# A helical minibinder against a Nonomuraea secreted protein

This site on a secreted protein from Nonomuraea mixes exposed aromatic rings with arginines and polar loops. A binder has to cover the rings with nonpolar surface while supplying partners for the polar groups it takes out of water. All structures and outcomes here are computed, and none has been checked by experiment.

Target sequence: MQTTWRRIQAGAAAVGAAAAITFGVPAEAQAAVGWLHFSGHDSVLDPPKGCHRMWAPEMTVVNNTDATVSFYGDVECFTNATAIIHSGKQGPVRKLTQSYLVWR

Starting binder, 80 residues: SEEEIRELTEELKDLAMIRAGLERQLKENKEALAEARAAGEEATEDTYLPDGVSVSDVKEMIAFNKEDYAEVLAKLEAAL

This is the structural model for those sequences.
């Protein structure tokens, strides 16, 4: 399972690699606050910062969090961002999403 | 510990790969703009980025990535 290891492994918290989610760390340093909604998929409350895996064809995203979120066609957030949805905004993601990045 | 050092090193590599992708996106955008202008087309700097993606956004993501990289590097140096 490929998870959001990048942020969980390294952040200011001492928690190392492999942890999928950084719940329980200081919120402003480790997780966004609010709801991230994906059409056709489960919503995510307070998504941890960093790269997250998902598999979604074209969708609409509603970002009711305090962080910017960017979307990617690869599984590691390593390629070109295909969409960026700012805090409080919504919009289409018109290409297949295999990962998304939650900013600070 | 050796395990912590390995994990932090892998995280630095991942952060570097994310940054390389963002920088590649800026470079490809510059090239697309240059081709458009050579063809006589009018285009803003954001024209060839996906809807809702701006050059300013990508640069801000690179800046955040650099901050994260520095933080992880400091942790790695402390663990050595």
């Amino acid at each position: 399972m490929q998870t959001t290891w990048r942020r969980i492994q390294a952040g200011a918290a001492a928690v190392g690699a492999a942890a999928a989610i950084t719940f329980g760390v200081p919120a402003e340093a480790q997780a966004a606050v609010g709801w991230l909604h994906f059409s056709g998929h489960d919503s995510v409350l307070d998504p941890p910062k960093g790269c997250h895996r998902m598999w979604a064809p074209e969708m609409t995203v509603v970002n009711n969090t305090d962080a910017t979120v960017s979307f990617y066609g690869d599984v590691e957030c390593f390629t070109n961002a295909t969409a960026i949805i700012h805090s409080g905004k919504q919009g289409p993601v018109r290409k297949l999403t295999q990962s998304y990045l939650v900013w600070r | 510990s050796e395990e912590e050092i390995r994990e932090l090193t892998e995280e630095l590599k991942d952060l570097a790969m994310i940054r390389a992708g963002l920088e590649r996106q800026l470079k490809e955008n510059k090239e697309a703009l240059a081709e458009a202008r050579a063809a006589g087309e009018e285009a803003t700097e954001d024209t060839y980025l996906p809807d809702g993606v701006s050059v300013s956004d990508v640069k801000e993501m690179i800046a955040f990535n650099k901050e994260d990289y520095a933080e992880v590097l400091a942790k790695l140096e402390a663990a050595l």

The binder presents two helices and the loop between them. Each round makes several swaps in the template, the best design so far, and is judged against it. Swapped residues always belong to the binder, and their partners to the target.

## The N80 loop and the W103 strand

Round 1 combines E7→D, Q25→K and F64→L. Binder E7 grazes target Q9, Q25 lies against target N80 and A81 and hydrogen bonds to the A81 backbone, and F64 rests on target W103 and R104. Predicted binding is weaker, and the model cannot place the binder reliably. Lysine may fit the backbone site poorly, and leucine lacks a flat ring to lay against W103.

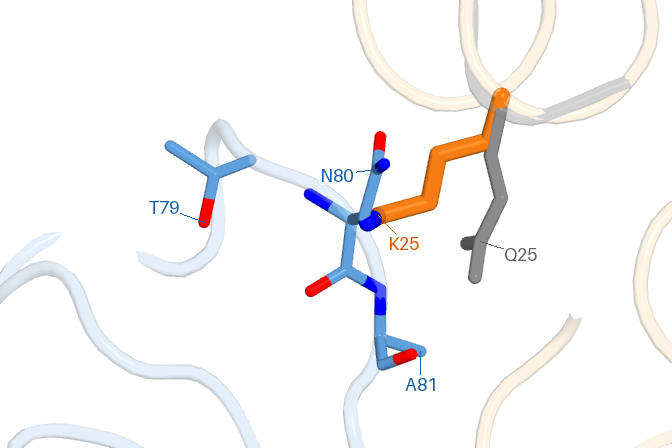
Q25→K near target T79, N80 and A81, overlaid on the template pose, with the old side chain gray, the new one orange and target residues blue. Dashes in these pictures mark polar contacts in a single prediction; the text goes by what most predictions agree on, which may be fewer bonds.

Round 2 tries G21→W, G52→Y and M61→V. Binder G21 skims target F78, T79 and N80, G52 skims target I84, and M61 sits on target S70 and W103. The calculation disfavors the set and finds no dependable pose. Large rings may not fit where the glycines were, and valine lacks methionine's reach.

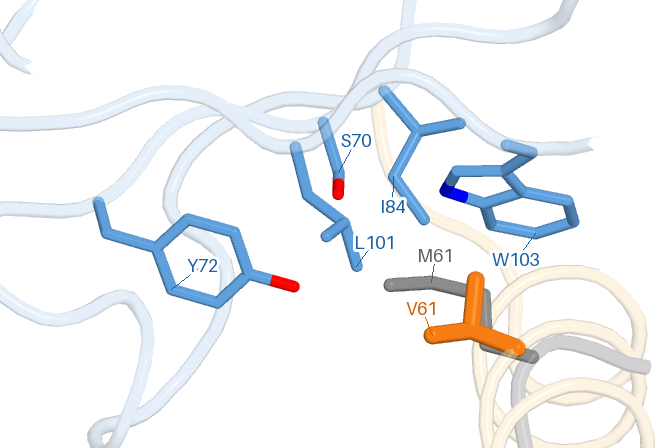
M61→V, overlaid on the template pose, near target S70, I84 and W103.

In round 3, E28→Y replaces a hydrogen-bond partner of target N80, and P50→A replaces a loop residue touching target T82. The pair is predicted to impair binding. The docking becomes uncertain, perhaps because N80 loses its carboxylate or the binder's loop loses proline's rigidity.

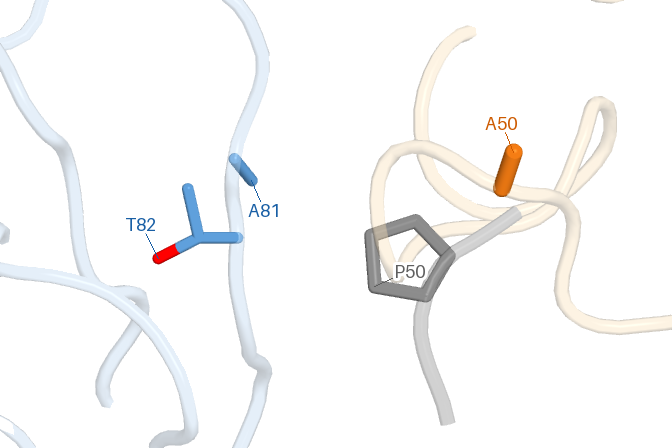
P50→A, overlaid on the template pose, beside target A81 and T82.

Round 4 pairs Q25→S, at the target's A81 backbone, with D68→E, at a salt bridge to target R104. Predicted binding is reduced, with no well-defined complex. Both swaps keep the polar character but alter the length, which suggests that reach matters in at least one place.

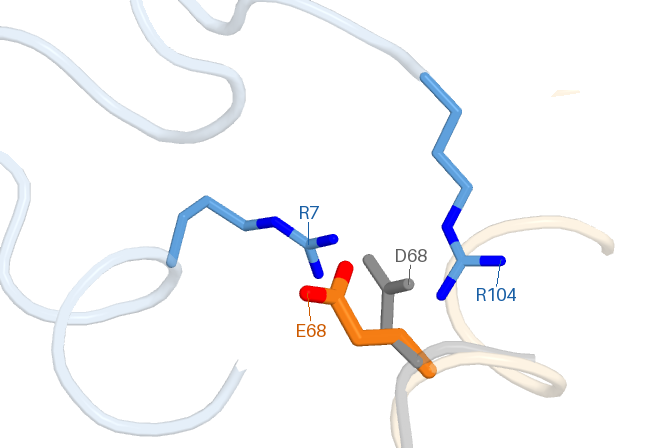
D68→E, overlaid on the template pose, with target R7 and R104.

Round 5 makes E7→T, at the faint contact with target Q9, and E28→G, at the hydrogen bond to target N80. The combination is predicted to be damaging, and the binder's position is unresolved. Glycine offers N80 no side chain and tends to loosen a helix, making it the likelier cause.

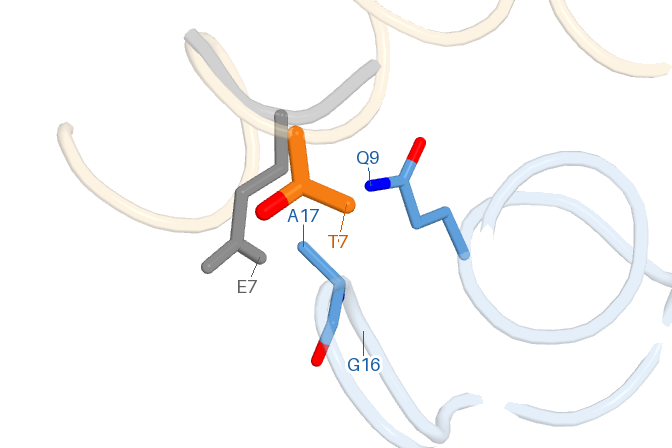
E7→T, overlaid on the template pose, near target Q9, G16 and A17.

Round 6 brings L15→E, Q25→H and V72→Y. Of the old residues, only Q25 has a lasting contact, with target N80 and A81. Predicted binding is weaker, and no trustworthy pose emerges. Histidine may not reproduce the glutamine's hydrogen bond, though the other swaps could disturb the binder's own fold.

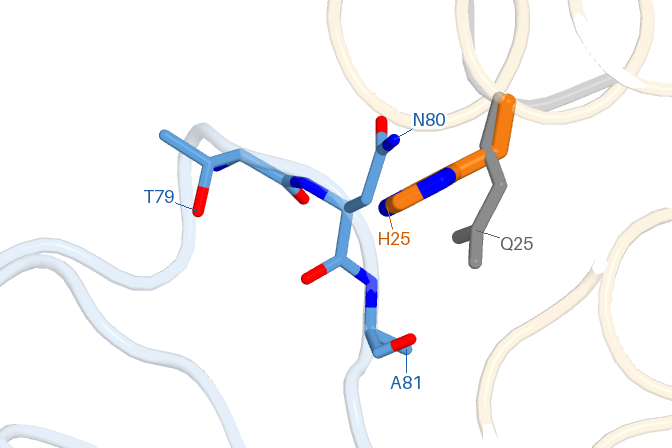
Q25→H, overlaid on the template pose, beside target T79, N80 and A81.

## The aromatic patches at F78 and W103

Round 7 tests M17→F, I18→F and D51→E. Binder M17 and I18 both contact target F78, I18 also meets target C77, and D51 pairs with target R94. The calculation disfavors this variant and leaves its placement in doubt. The rigid rings may crowd F78, or the longer acid may misalign the salt bridge.

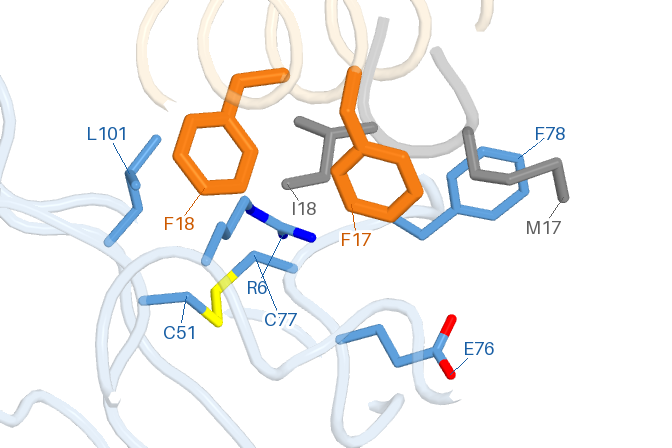
I18→F and M17→F near target C77, F78 and L101.

Round 8 applies E7→L, M61→F and D68→Y, where the old residues respectively brush target Q9, cover target S70 and W103, and pair with target R104. These swaps are predicted to impair binding, and the model settles on no clear arrangement. Tyrosine gives up the charge facing R104, and phenylalanine may adapt less well than flexible methionine.

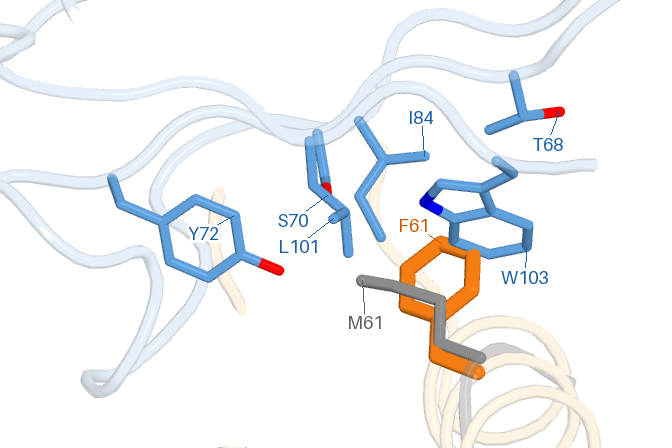
M61→F, overlaid on the template pose, near target S70, I84 and W103.

Round 9 combines M17→K, F64→W and N65→T. Binder M17 touches target F78, F64 lies on target W103 and R104, and N65 has no consistent partner. Predicted binding is much stronger, and this design becomes the template.

Binder K17 still contacts F78, presumably through its hydrocarbon stem. W64 keeps W103 and R104, adds target T68 and makes a backbone hydrogen bond with R104, while T65 reaches W103. The pose shifts, bringing binder I18 and L22 onto W103 and binder L15 onto target F23. The broader indole and threonine's methyl group plausibly help enclose W103, but no swap can be credited alone.

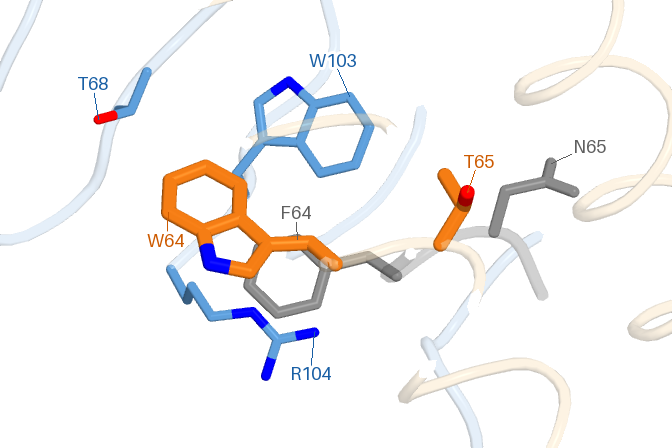
F64→W and N65→T with target T68, W103 and R104.

In round 10, E11→D shortens a residue that grazes target T22 and G24, and W64→M replaces the ring on target T68, W103 and R104. Predicted binding is sharply reduced, without a credible pose. As with leucine earlier, a nonaromatic chain at 64 may be a poor substitute for a broad ring.

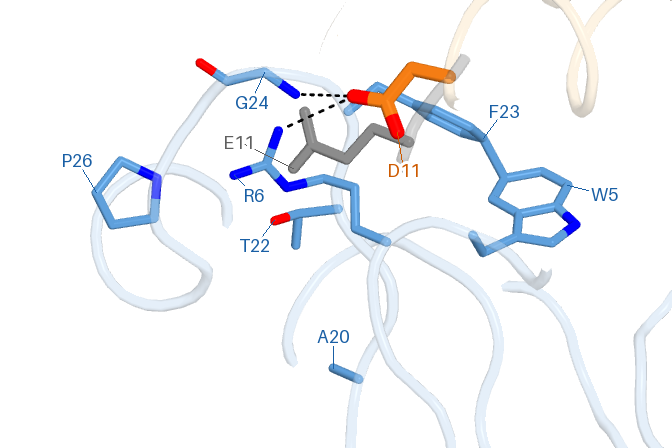
E11→D near target T22, F23 and G24.

Round 11 tries D51→W, M61→Q and W64→Q. Binder D51 pairs with target R94, M61 now covers target S70, I84 and W103, and W64 spans target T68, W103 and R104. The set is predicted to be very damaging, and the complex is poorly defined. It removes the charge facing R94 and puts polar amides where nonpolar surface covered W103, and either could be costly.

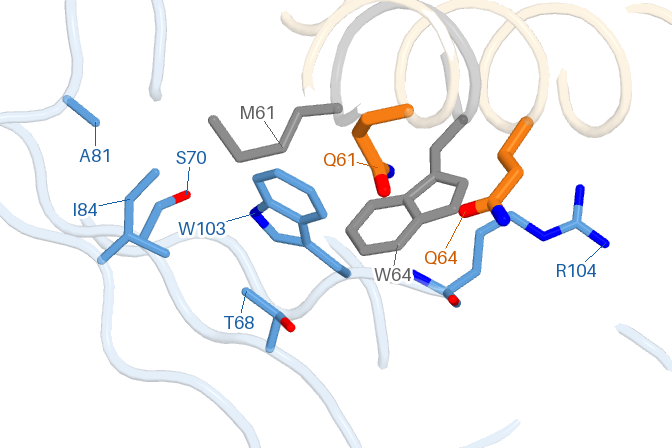
M61→Q and W64→Q near target S70, I84, W103 and R104.

## The first helix and the polar rim

Round 12 makes E11→L, at the light contact with target T22 and G24, and K17→G, against target F78. Predicted binding is far weaker, with no reliable docking. Glycine removes the stem that methionine and lysine both offer F78, and may also destabilize the helix.

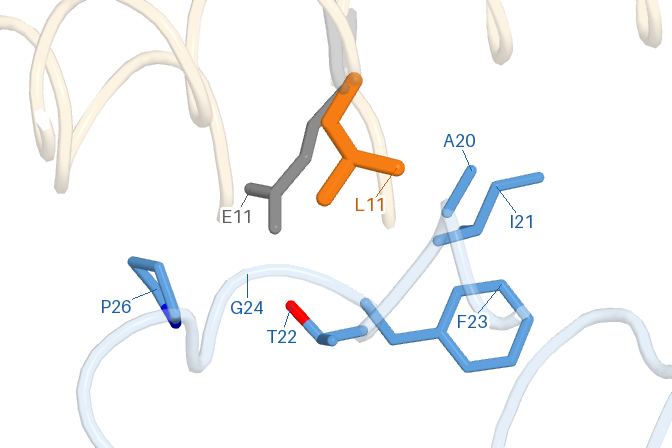
E11→L, overlaid on the template pose, near target T22, F23 and G24.

Round 13 brings Q25→L, E28→F and D51→N. The old residues bond to the target's A81 backbone, N80 and R94, respectively. The calculation strongly disfavors the variant and cannot fix its position. Leucine and phenylalanine have no hydrogen-bonding side chains, and asparagine keeps aspartate's shape but not its charge, so the polar rim is probably left unsatisfied.

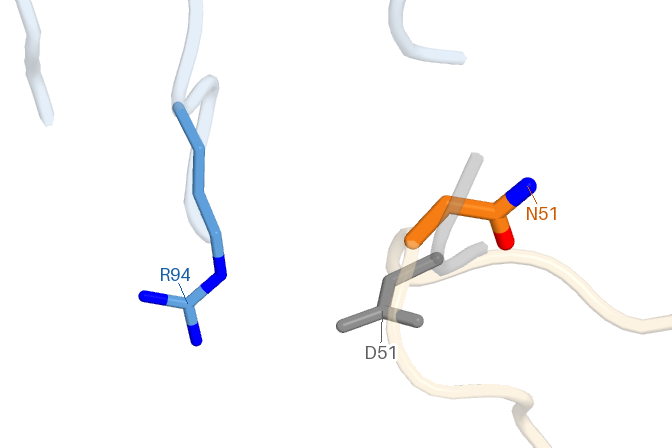
D51→N beside target R94.

Round 14 pairs E7→D with D57→S. Binder E7 has no lasting contact in this template, while D57 touches target I84 and hydrogen bonds to target H86. Predicted binding is greatly reduced.

Binder D7 remains without a partner, and S57 keeps I84 but loses the H86 bond. The pose shifts, separating binder I18, P50 and D51 from target W103, T82 and R94, respectively. This suggests that D57 helps hold the binder in register, although E7→D may contribute.

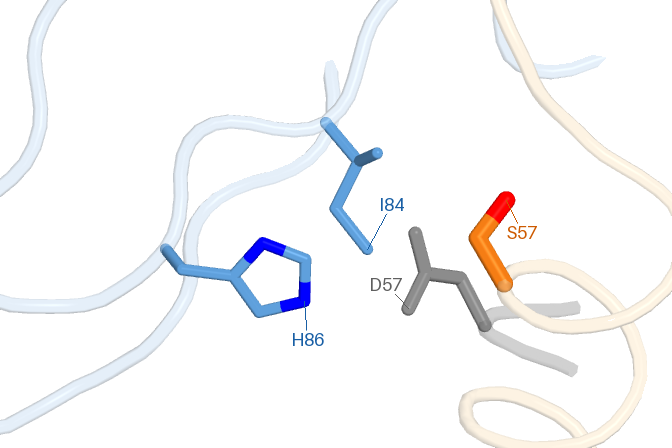
D57→S with target I84 and H86.

Round 15 tests E11→H, Q25→R and E28→Y, replacing the faint contact with target T22 and G24 and the hydrogen bonds to target A81 and N80. The changes are predicted to impair binding severely, and the pose is uncertain. Every replacement tried at 25 or 28 belongs to a disfavored variant, which hints that this target loop suits the original amide and acid.

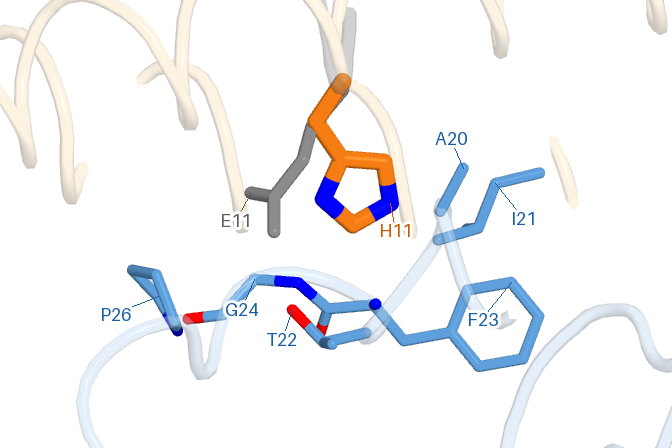
E11→H, overlaid on the template pose, near target T22, F23 and G24.

Round 16 applies L22→K, E28→K and D68→F. Binder L22 rests on target W103, E28 bonds to target N80, and D68 pairs with target R104. Predicted binding is much weaker, and no convincing complex forms in the model. Likely costs include a charge in the nonpolar cluster around W103 and the loss of the acids facing N80 and R104.

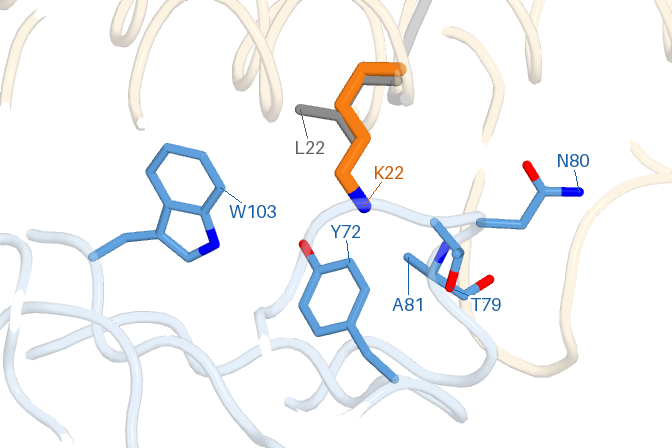
L22→K, overlaid on the template pose, near target Y72, N80 and W103.

Round 17 makes D14→T and E60→M. Binder D14 lies against target F78, while E60, which touched target W103 in the starting design, has no steady partner here. The pair is predicted to be advantageous and is carried forward.

Binder T14 keeps F78 and adds target W5, M60 just brushes target H86, and the starting design's salt bridge between binder E67 and target R104 returns. Threonine probably suits the aromatic surroundings better than a charged aspartate, though the two swaps are not tested separately.

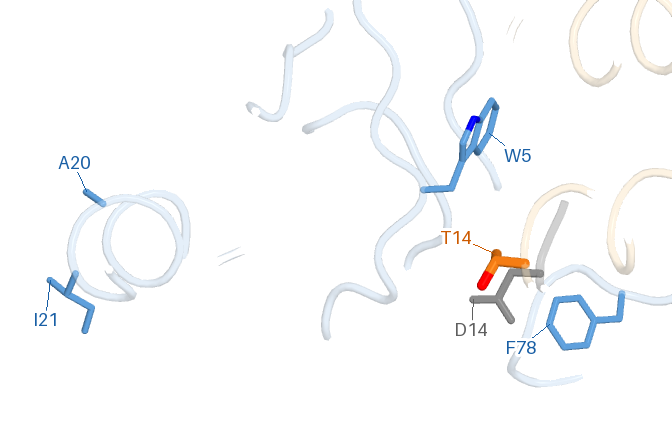
D14→T with target W5 and F78.

## The whole interface

The best design comes from round 17 and carries D14→T, M17→K, E60→M, F64→W and N65→T. Its predicted binding is much stronger than that of the start, and its interface is modelled with confidence.

Final sequence: SEEEIRELTEELKTLAKIRAGLERQLKENKEALAEARAAGEEATEDTYLPDGVSVSDVKMMIAWTKEDYAEVLAKLEAAL

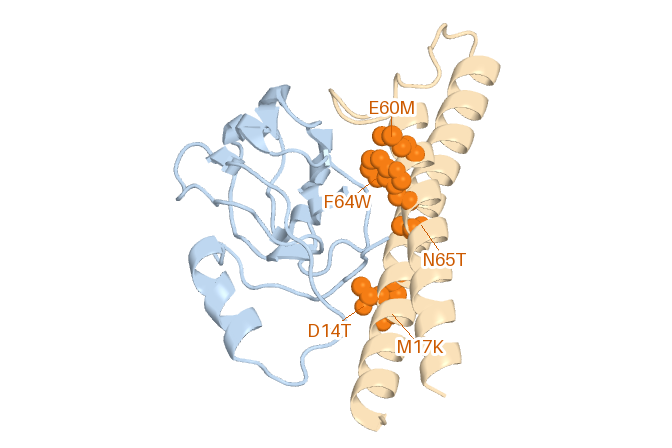
The final complex, with the target pale blue, the binder pale orange and side chains that differ from the start as orange spheres.

The predictions favor enclosing target W103 with both helices: aliphatic I18 and L22, flexible M61, a broad W64 and a small T65. Target F78 is covered by binder T14, I18 and the stem of K17, and target W5 by binder T14 and L15. In the binder's loop, P50 and V53 supply compact nonpolar contacts to target T82, A83 and I84.

Around this core, the calculations favor polar groups of matching length and charge: binder Q25 for the target's A81 backbone, E28 for target N80, D51 for target R94, D57 for target H86, and E67 and D68 for target R104. They argue against removing or resizing these groups, losing the ring at 64, putting polar residues at 22 or 61, introducing glycine into the first helix, and adding bulky rings at 17, 18, 21, 52 or 61. Because swaps always come in groups, these preferences are inferences about each position.